# A minibinder for a dinitrogenase iron-molybdenum cofactor biosynthesis protein

The binder covered a proline-rich loop, an adjoining helix, the edge of a strand and a nearby charged loop. This surface belonged to a dinitrogenase iron-molybdenum cofactor biosynthesis protein from Thermoprotei.

Target sequence: MSIKIAFTTNKGGLDDKVAERFGRAKTFTIVEIDNEGNILSIDVIENPGAEAASGAGIKAVQKLVDMGINIVVGPSPGPNAYMALQQAGIKLYILPGLEVRKALSKIIGELSK

Starting binder, 66 residues: QDYSEAFGGFSLEQVLEMIGEILKENGIEPTIENYLENLRYMMLDADHPNEDPLEEAKEILKEREQ

The binder's first helix lay against target Pro79, Tyr82 and Met83 and reached the strand from Leu92 to Ile94. Its second helix crossed target Pro75 to Pro77 and met the loop from Glu20 to Arg24.

All structures were computed, and each effect on binding was a model's judgment of the interface rather than a measurement. Each variant was made from the best design so far, and its edits were dropped unless noted otherwise.

## The strand edge and the proline-rich loop

The first variant combined M18E, E25Q and N26T. Binder Met18 had rested on target Pro79, Tyr82 and Met83, and binder Glu25 had hydrogen-bonded to that tyrosine. Binder Asn26 had hydrogen-bonded to the target backbone at Leu92 and Ile94. Together, the edits sharply decreased predicted affinity. The model could not place the binder reliably, so the new contacts were unknown. A charge on a nonpolar patch and a shorter reach to the strand were both plausible causes.

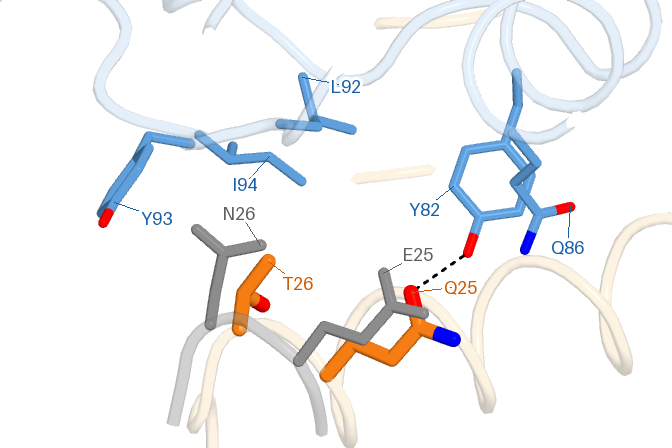
Binder edits N26T and E25Q near target Tyr82 and Leu92 to Ile94, with old side chains gray, new ones orange and target residues blue. These views use one predicted model apiece and draw its polar contacts as dashes; some don't hold up in repeat predictions, and the text doesn't count them.

M18L and N26F again replaced the binder's methionine on the nonpolar patch and its asparagine at the strand. Per the model, the pair probably impaired recognition severely. Binder Leu18 missed target Met83, and binder Phe26 lay against the strand without hydrogen bonds. Binder Phe7, Glu21 and Ile22 also lost contacts. An exposed backbone offers polar partners that phenylalanine cannot satisfy, which may explain part of the loss.

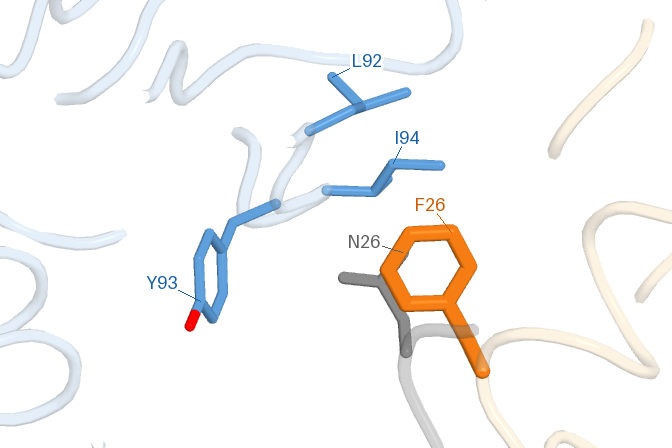
Binder edit N26F beside target Leu92, Tyr93 and Ile94.

M42F changed a binder methionine that had leaned on target Ser76 and Pro77. The computed result was weaker binding. The ring kept those neighbors and added target Gly78 and Pro79, so lost contacts were not the explanation. A rigid, bulky ring may have fitted this loop less comfortably than an aliphatic chain.

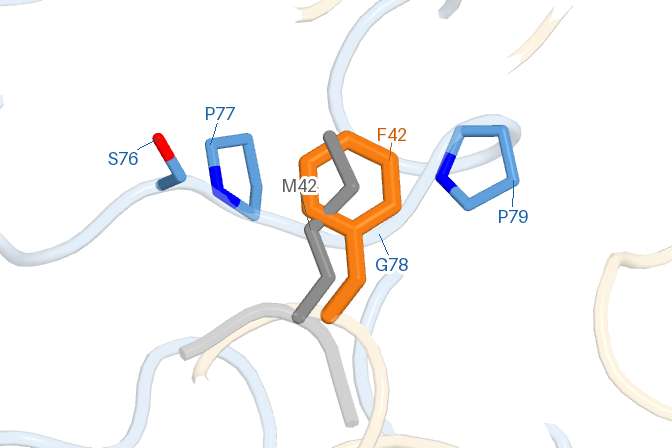
Binder edit M42F beside target Ser76 to Pro79.

E25Q, N26Y and M42G altered the binder residues that had met target Tyr82, the strand backbone, and Ser76 and Pro77, respectively. This variant was predicted to bind far less avidly than the best design so far. No dependable arrangement emerged. Tyrosine cannot mimic asparagine's amide, and glycine both removes packing and tends to loosen helices, so several edits could have contributed.

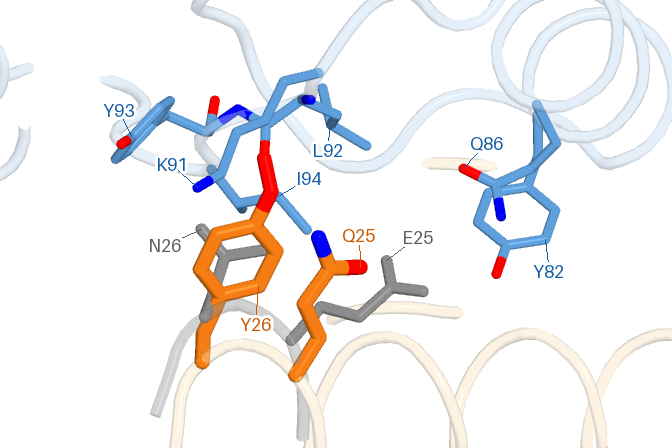
Binder edits N26Y and E25Q near target Tyr82, Gln86 and Lys91 to Ile94.

A46L enlarged a binder loop residue that had made no consistent contact with the target. The prediction made it a likely improvement, and it was carried forward. The leucine only grazed target Gly78 and Pro79. It may have added nonpolar cover at the rim or steadied its own loop.

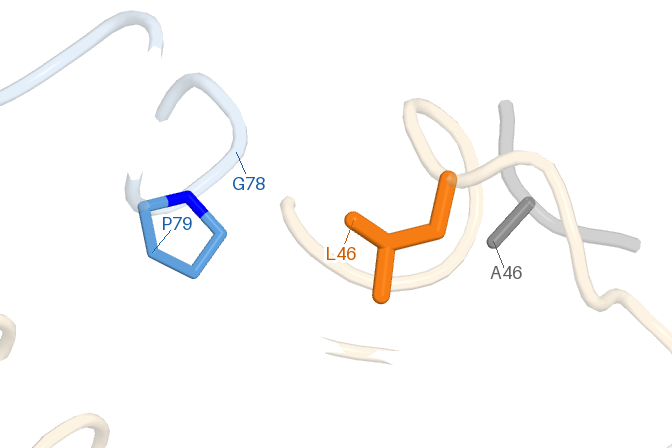
Binder edit A46L near target Gly78 and Pro79.

## Around the binder's second helix and amino terminus

F7Y and Y41H came together. Binder Phe7 had touched target Pro79, while binder Tyr41 had spanned target Glu20, Pro75 and Pro96. The variant's modelled affinity seemed lower than that of the best design so far. Binder Tyr7 left the proline and merely brushed target Asn80. Binder His41 kept its neighbors and hydrogen-bonded to target Glu20, and binder Ile28 reached target Ile94. Poorer packing of rings against prolines may have outweighed these gains.

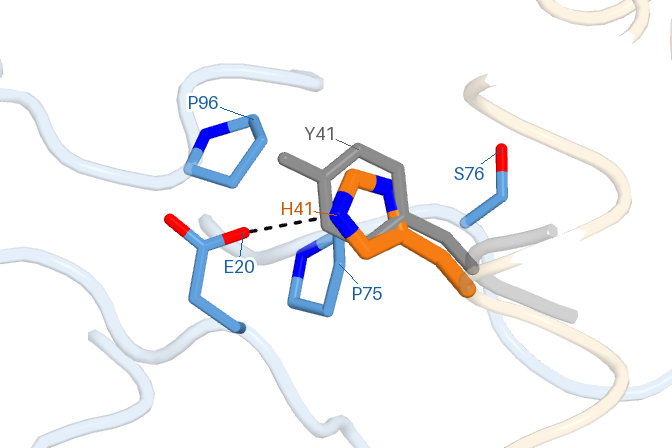
Binder edit Y41H among target Glu20, Pro75, Ser76 and Pro96.

E25N and N38Q replaced binder residues that had hydrogen-bonded to target Tyr82 and Ser76, respectively. The pair increased predicted affinity, and both edits were kept. Binder Asn25 made no lasting contact, Gln38 preserved the bond to target Ser76, and binder Phe10 gained target Asn80. The longer amide perhaps reached the serine with better geometry, though neither edit was tested alone.

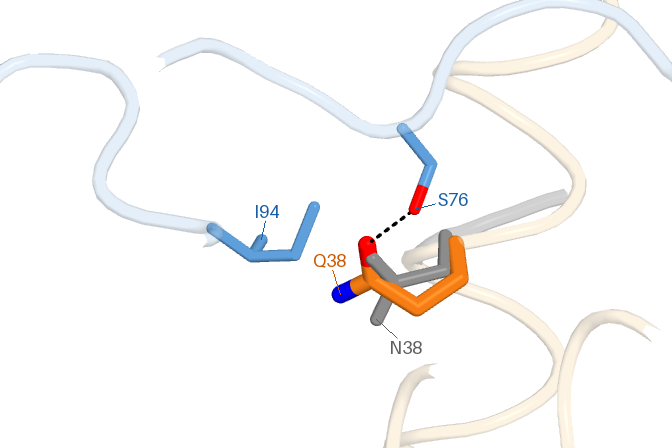
Binder edit N38Q near target Ser76 and Ile94.

Q38N, L46Q and H48E followed. Binder Gln38 had bonded to target Ser76, binder Leu46 had skimmed target Gly78 and Pro79, and binder His48 had no regular partner. Per the model, the edits probably impaired recognition. The serine bond and the light loop contacts survived, but binder Met42 and Asp45 lost target Pro77, and binder Asp47 lost target Ser54. The loss fitted a preference for Gln38 or Leu46 in the binder, although the new charge could also have mattered.

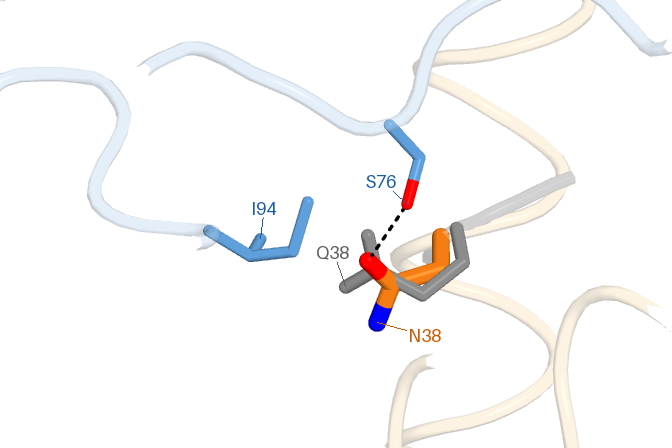
Binder edit Q38N near target Ser76 and Ile94.

Q1P changed the binder's first residue, which had no stable contact with the target. Computed binding was essentially unaltered. The proline was equally unengaged, as might be expected at a free chain end.

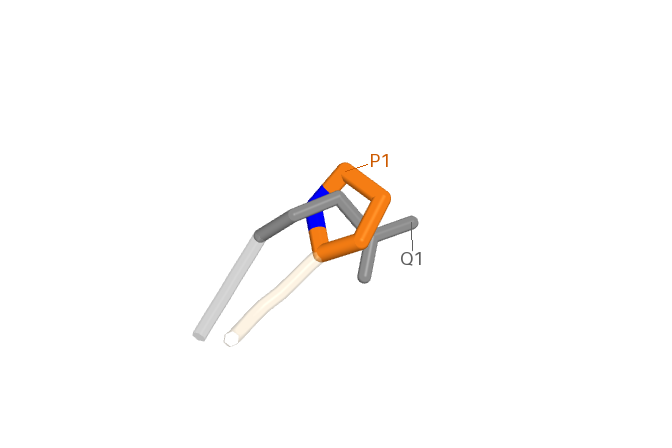
Binder edit Q1P, with no target residue close enough to draw.

## The nonpolar patch and the surrounding loops

F10L, Y41L and L44Q were combined. Binder Phe10 had covered target Pro79, Asn80 and Met83, and binder Tyr41 had covered target Glu20, Pro75 and Pro96. Binder Leu44 had just reached target Glu20 and Arg21. The variant was expected to bind much less avidly than the best design so far. Binder Leu10 retained only target Met83 and binder Leu41 only target Pro75, while the glutamine kept the same faint contacts. The leucines apparently could not span what the broad rings had.

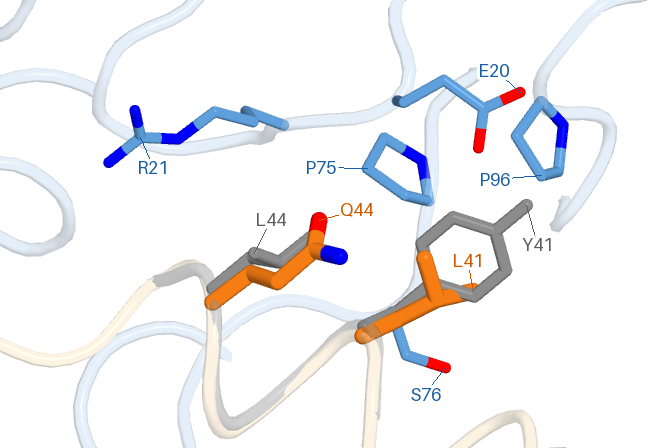
Binder edits Y41L and L44Q near target Glu20, Arg21, Pro75 and Pro96.

M18I and N26W revisited the binder methionine on target Pro79, Tyr82 and Met83 and the asparagine bonded to the strand. The prediction indicated a large setback. Binder Ile18 fell short of target Met83, and binder Trp26 lay along target Tyr93 to Leu95 without the backbone bonds. Other contacts shifted in both directions. As with phenylalanine, aromatic bulk seemed a poor substitute for the amide, though the methionine was again lost alongside it.

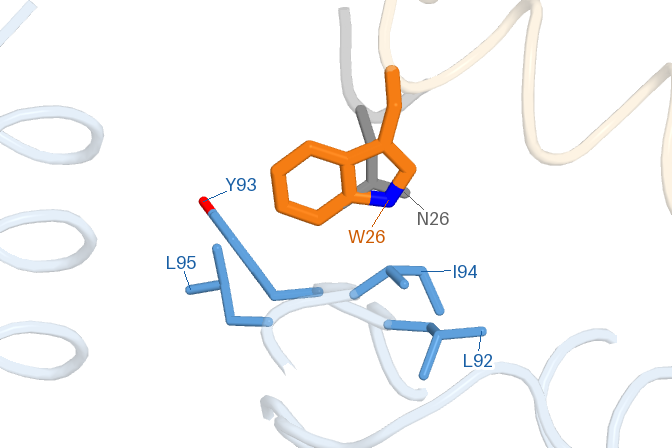
Binder edit N26W beside target Leu92 to Leu95.

M42L replaced the binder methionine on target Ser76 and Pro77. Predicted affinity seemed about the same as that of the best design so far. The leucine shifted to target Pro77, Gly78 and Pro79. Since phenylalanine had reached these residues too, its penalty more likely came from size or shape.

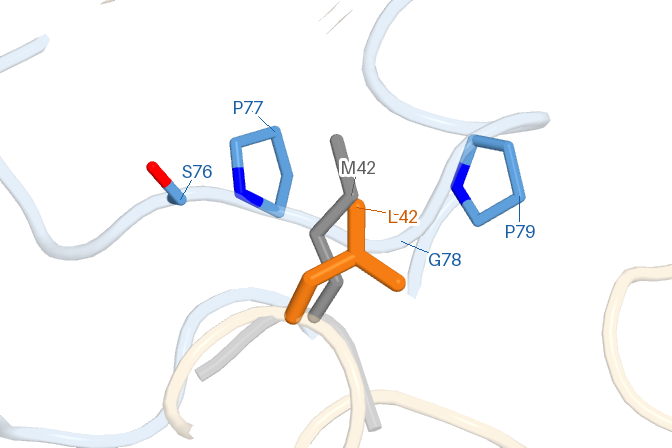
Binder edit M42L beside target Ser76 to Pro79.

F10Y added a hydroxyl to the binder ring over target Pro79, Asn80 and Met83. The edit did not appreciably alter computed affinity. The tyrosine lost target Asn80 but kept Pro79 and Met83, suggesting that the nonpolar contacts mattered more.

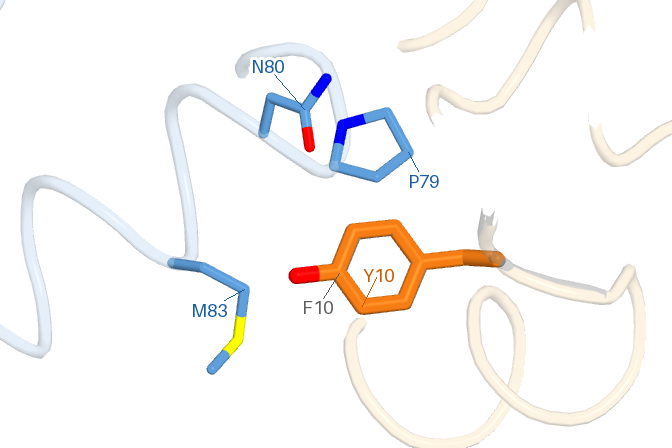
Binder edit F10Y beside target Pro79, Asn80 and Met83.

Y41M, M42Y and D45N all fell in the binder's second helix. The tyrosine had touched target Glu20, Pro75 and Pro96, and the methionine Ser76 and Pro77. The aspartate had hydrogen-bonded to the target backbone at Gly23 and Gly78. Per the model, recognition was probably greatly impaired. The binder's position was too uncertain to assign contacts. Backbone NH groups suit a carboxylate, so neutralizing it may have hurt, as may either accompanying edit.

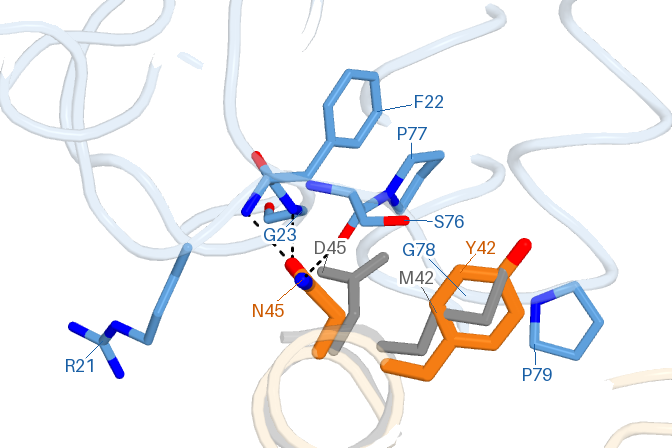
Binder edits D45N and M42Y near target Arg21 to Gly23 and Ser76 to Pro79.

## The periphery and the helix faces

S4T, N50A and E56D changed two binder loop residues and one in the third helix, none in sustained contact with the target. The computation gave tighter binding, and all three were carried forward. The new residues made no sustained contact either, so direct contacts did not explain the gain.

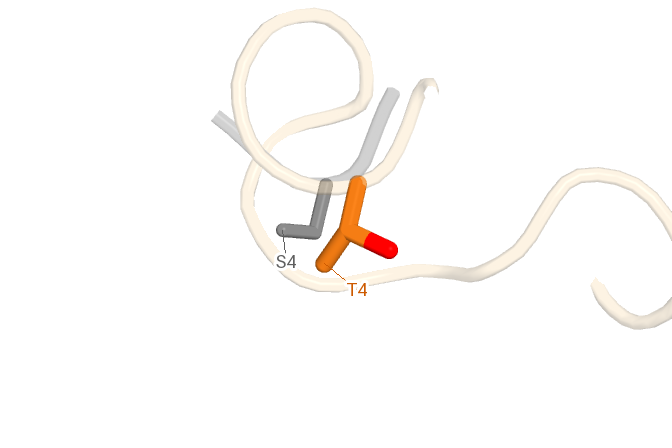
Binder edit S4T, with no target residue close enough to draw.

F10D, Y41K and L44M came next. Binder Phe10 had covered target Pro79, Asn80 and Met83. Binder Tyr41 had rested on target Pro75 and Pro96 and by now hydrogen-bonded to Glu20, while the backbone of binder Leu44 bonded to target Arg21. The variant was predicted to bind far less avidly than the best design so far. The model found no trustworthy placement. Charged side chains were probably poor replacements for rings lying on prolines.

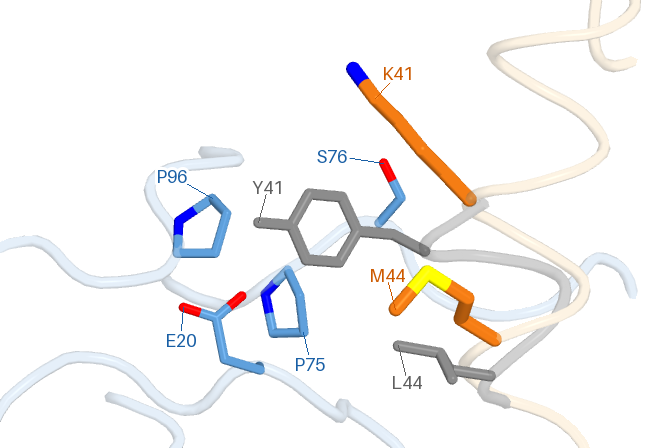
Binder edits Y41K and L44M near target Glu20, Pro75, Ser76 and Pro96.

V15P and E21D altered the binder's first helix, where the valine had touched target Pro79 and the glutamate had hydrogen-bonded to target Tyr82. The pair was a likely setback in the prediction. The new proline kept its contact, but the shorter aspartate scarcely reached the tyrosine. Binder Met42 also slid from target Ser76 and Pro77 to Pro79, and binder Tyr41 lost its bond to target Glu20. Lost reach or a proline-distorted helix could have been responsible.

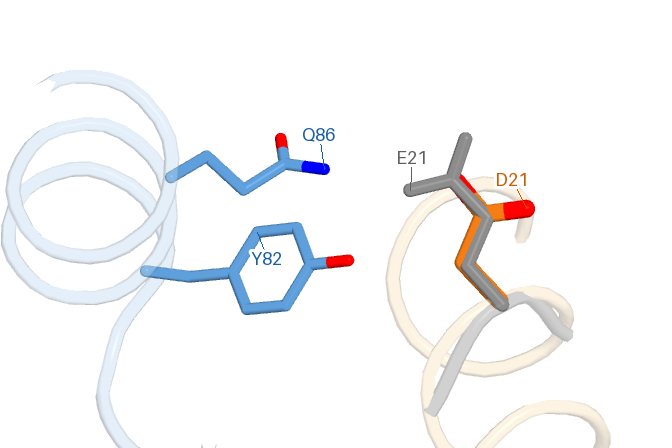
Binder edit E21D near target Tyr82 and Gln86.

## The whole interface

The best design overall carried S4T, E25N, N38Q, A46L, N50A and E56D. It was predicted to bind far better than the start, with a confidently modelled interface.

Final binder: QDYTEAFGGFSLEQVLEMIGEILKNNGIEPTIENYLEQLRYMMLDLDHPAEDPLEDAKEILKEREQ

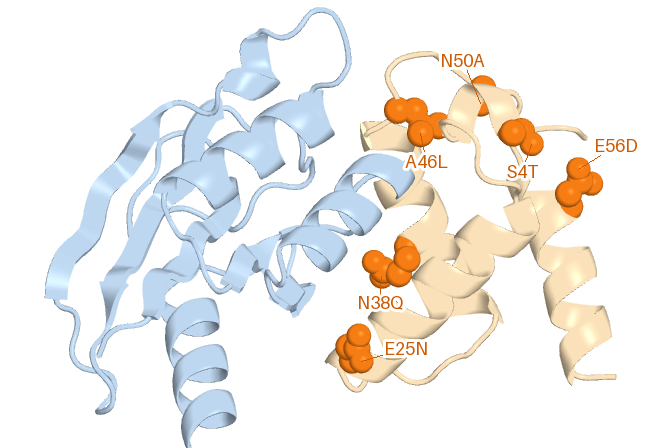
The final complex, with the target pale blue, the binder pale orange and side chains that differ from the start as orange spheres.

The predictions favored nonpolar cover over target Pro79, Tyr82 and Met83, supplied by binder Phe7, Val15, Met18, Ile22 and either phenylalanine or tyrosine at position 10. They also favored binder Tyr41 across target Pro75 and Pro96, methionine or leucine at binder position 42, and leucine at 46.

Around that packing, the preferred designs had polar groups of suitable length. Binder Asn26 met the target's strand backbone, binder Asp45 its loop backbones, and binder Glu21 and Gln38 the hydroxyls of target Tyr82 and Ser76. Binder Asp47 formed a salt bridge with target Arg24, though it was never edited.

The predictions argued against phenylalanine at binder position 42. On the less direct evidence of combined edits, they also disfavored replacing binder Met18, Asn26 or Asp45, putting aliphatic or charged residues at 10 and 41, and shortening Glu21 alongside a proline in the first helix.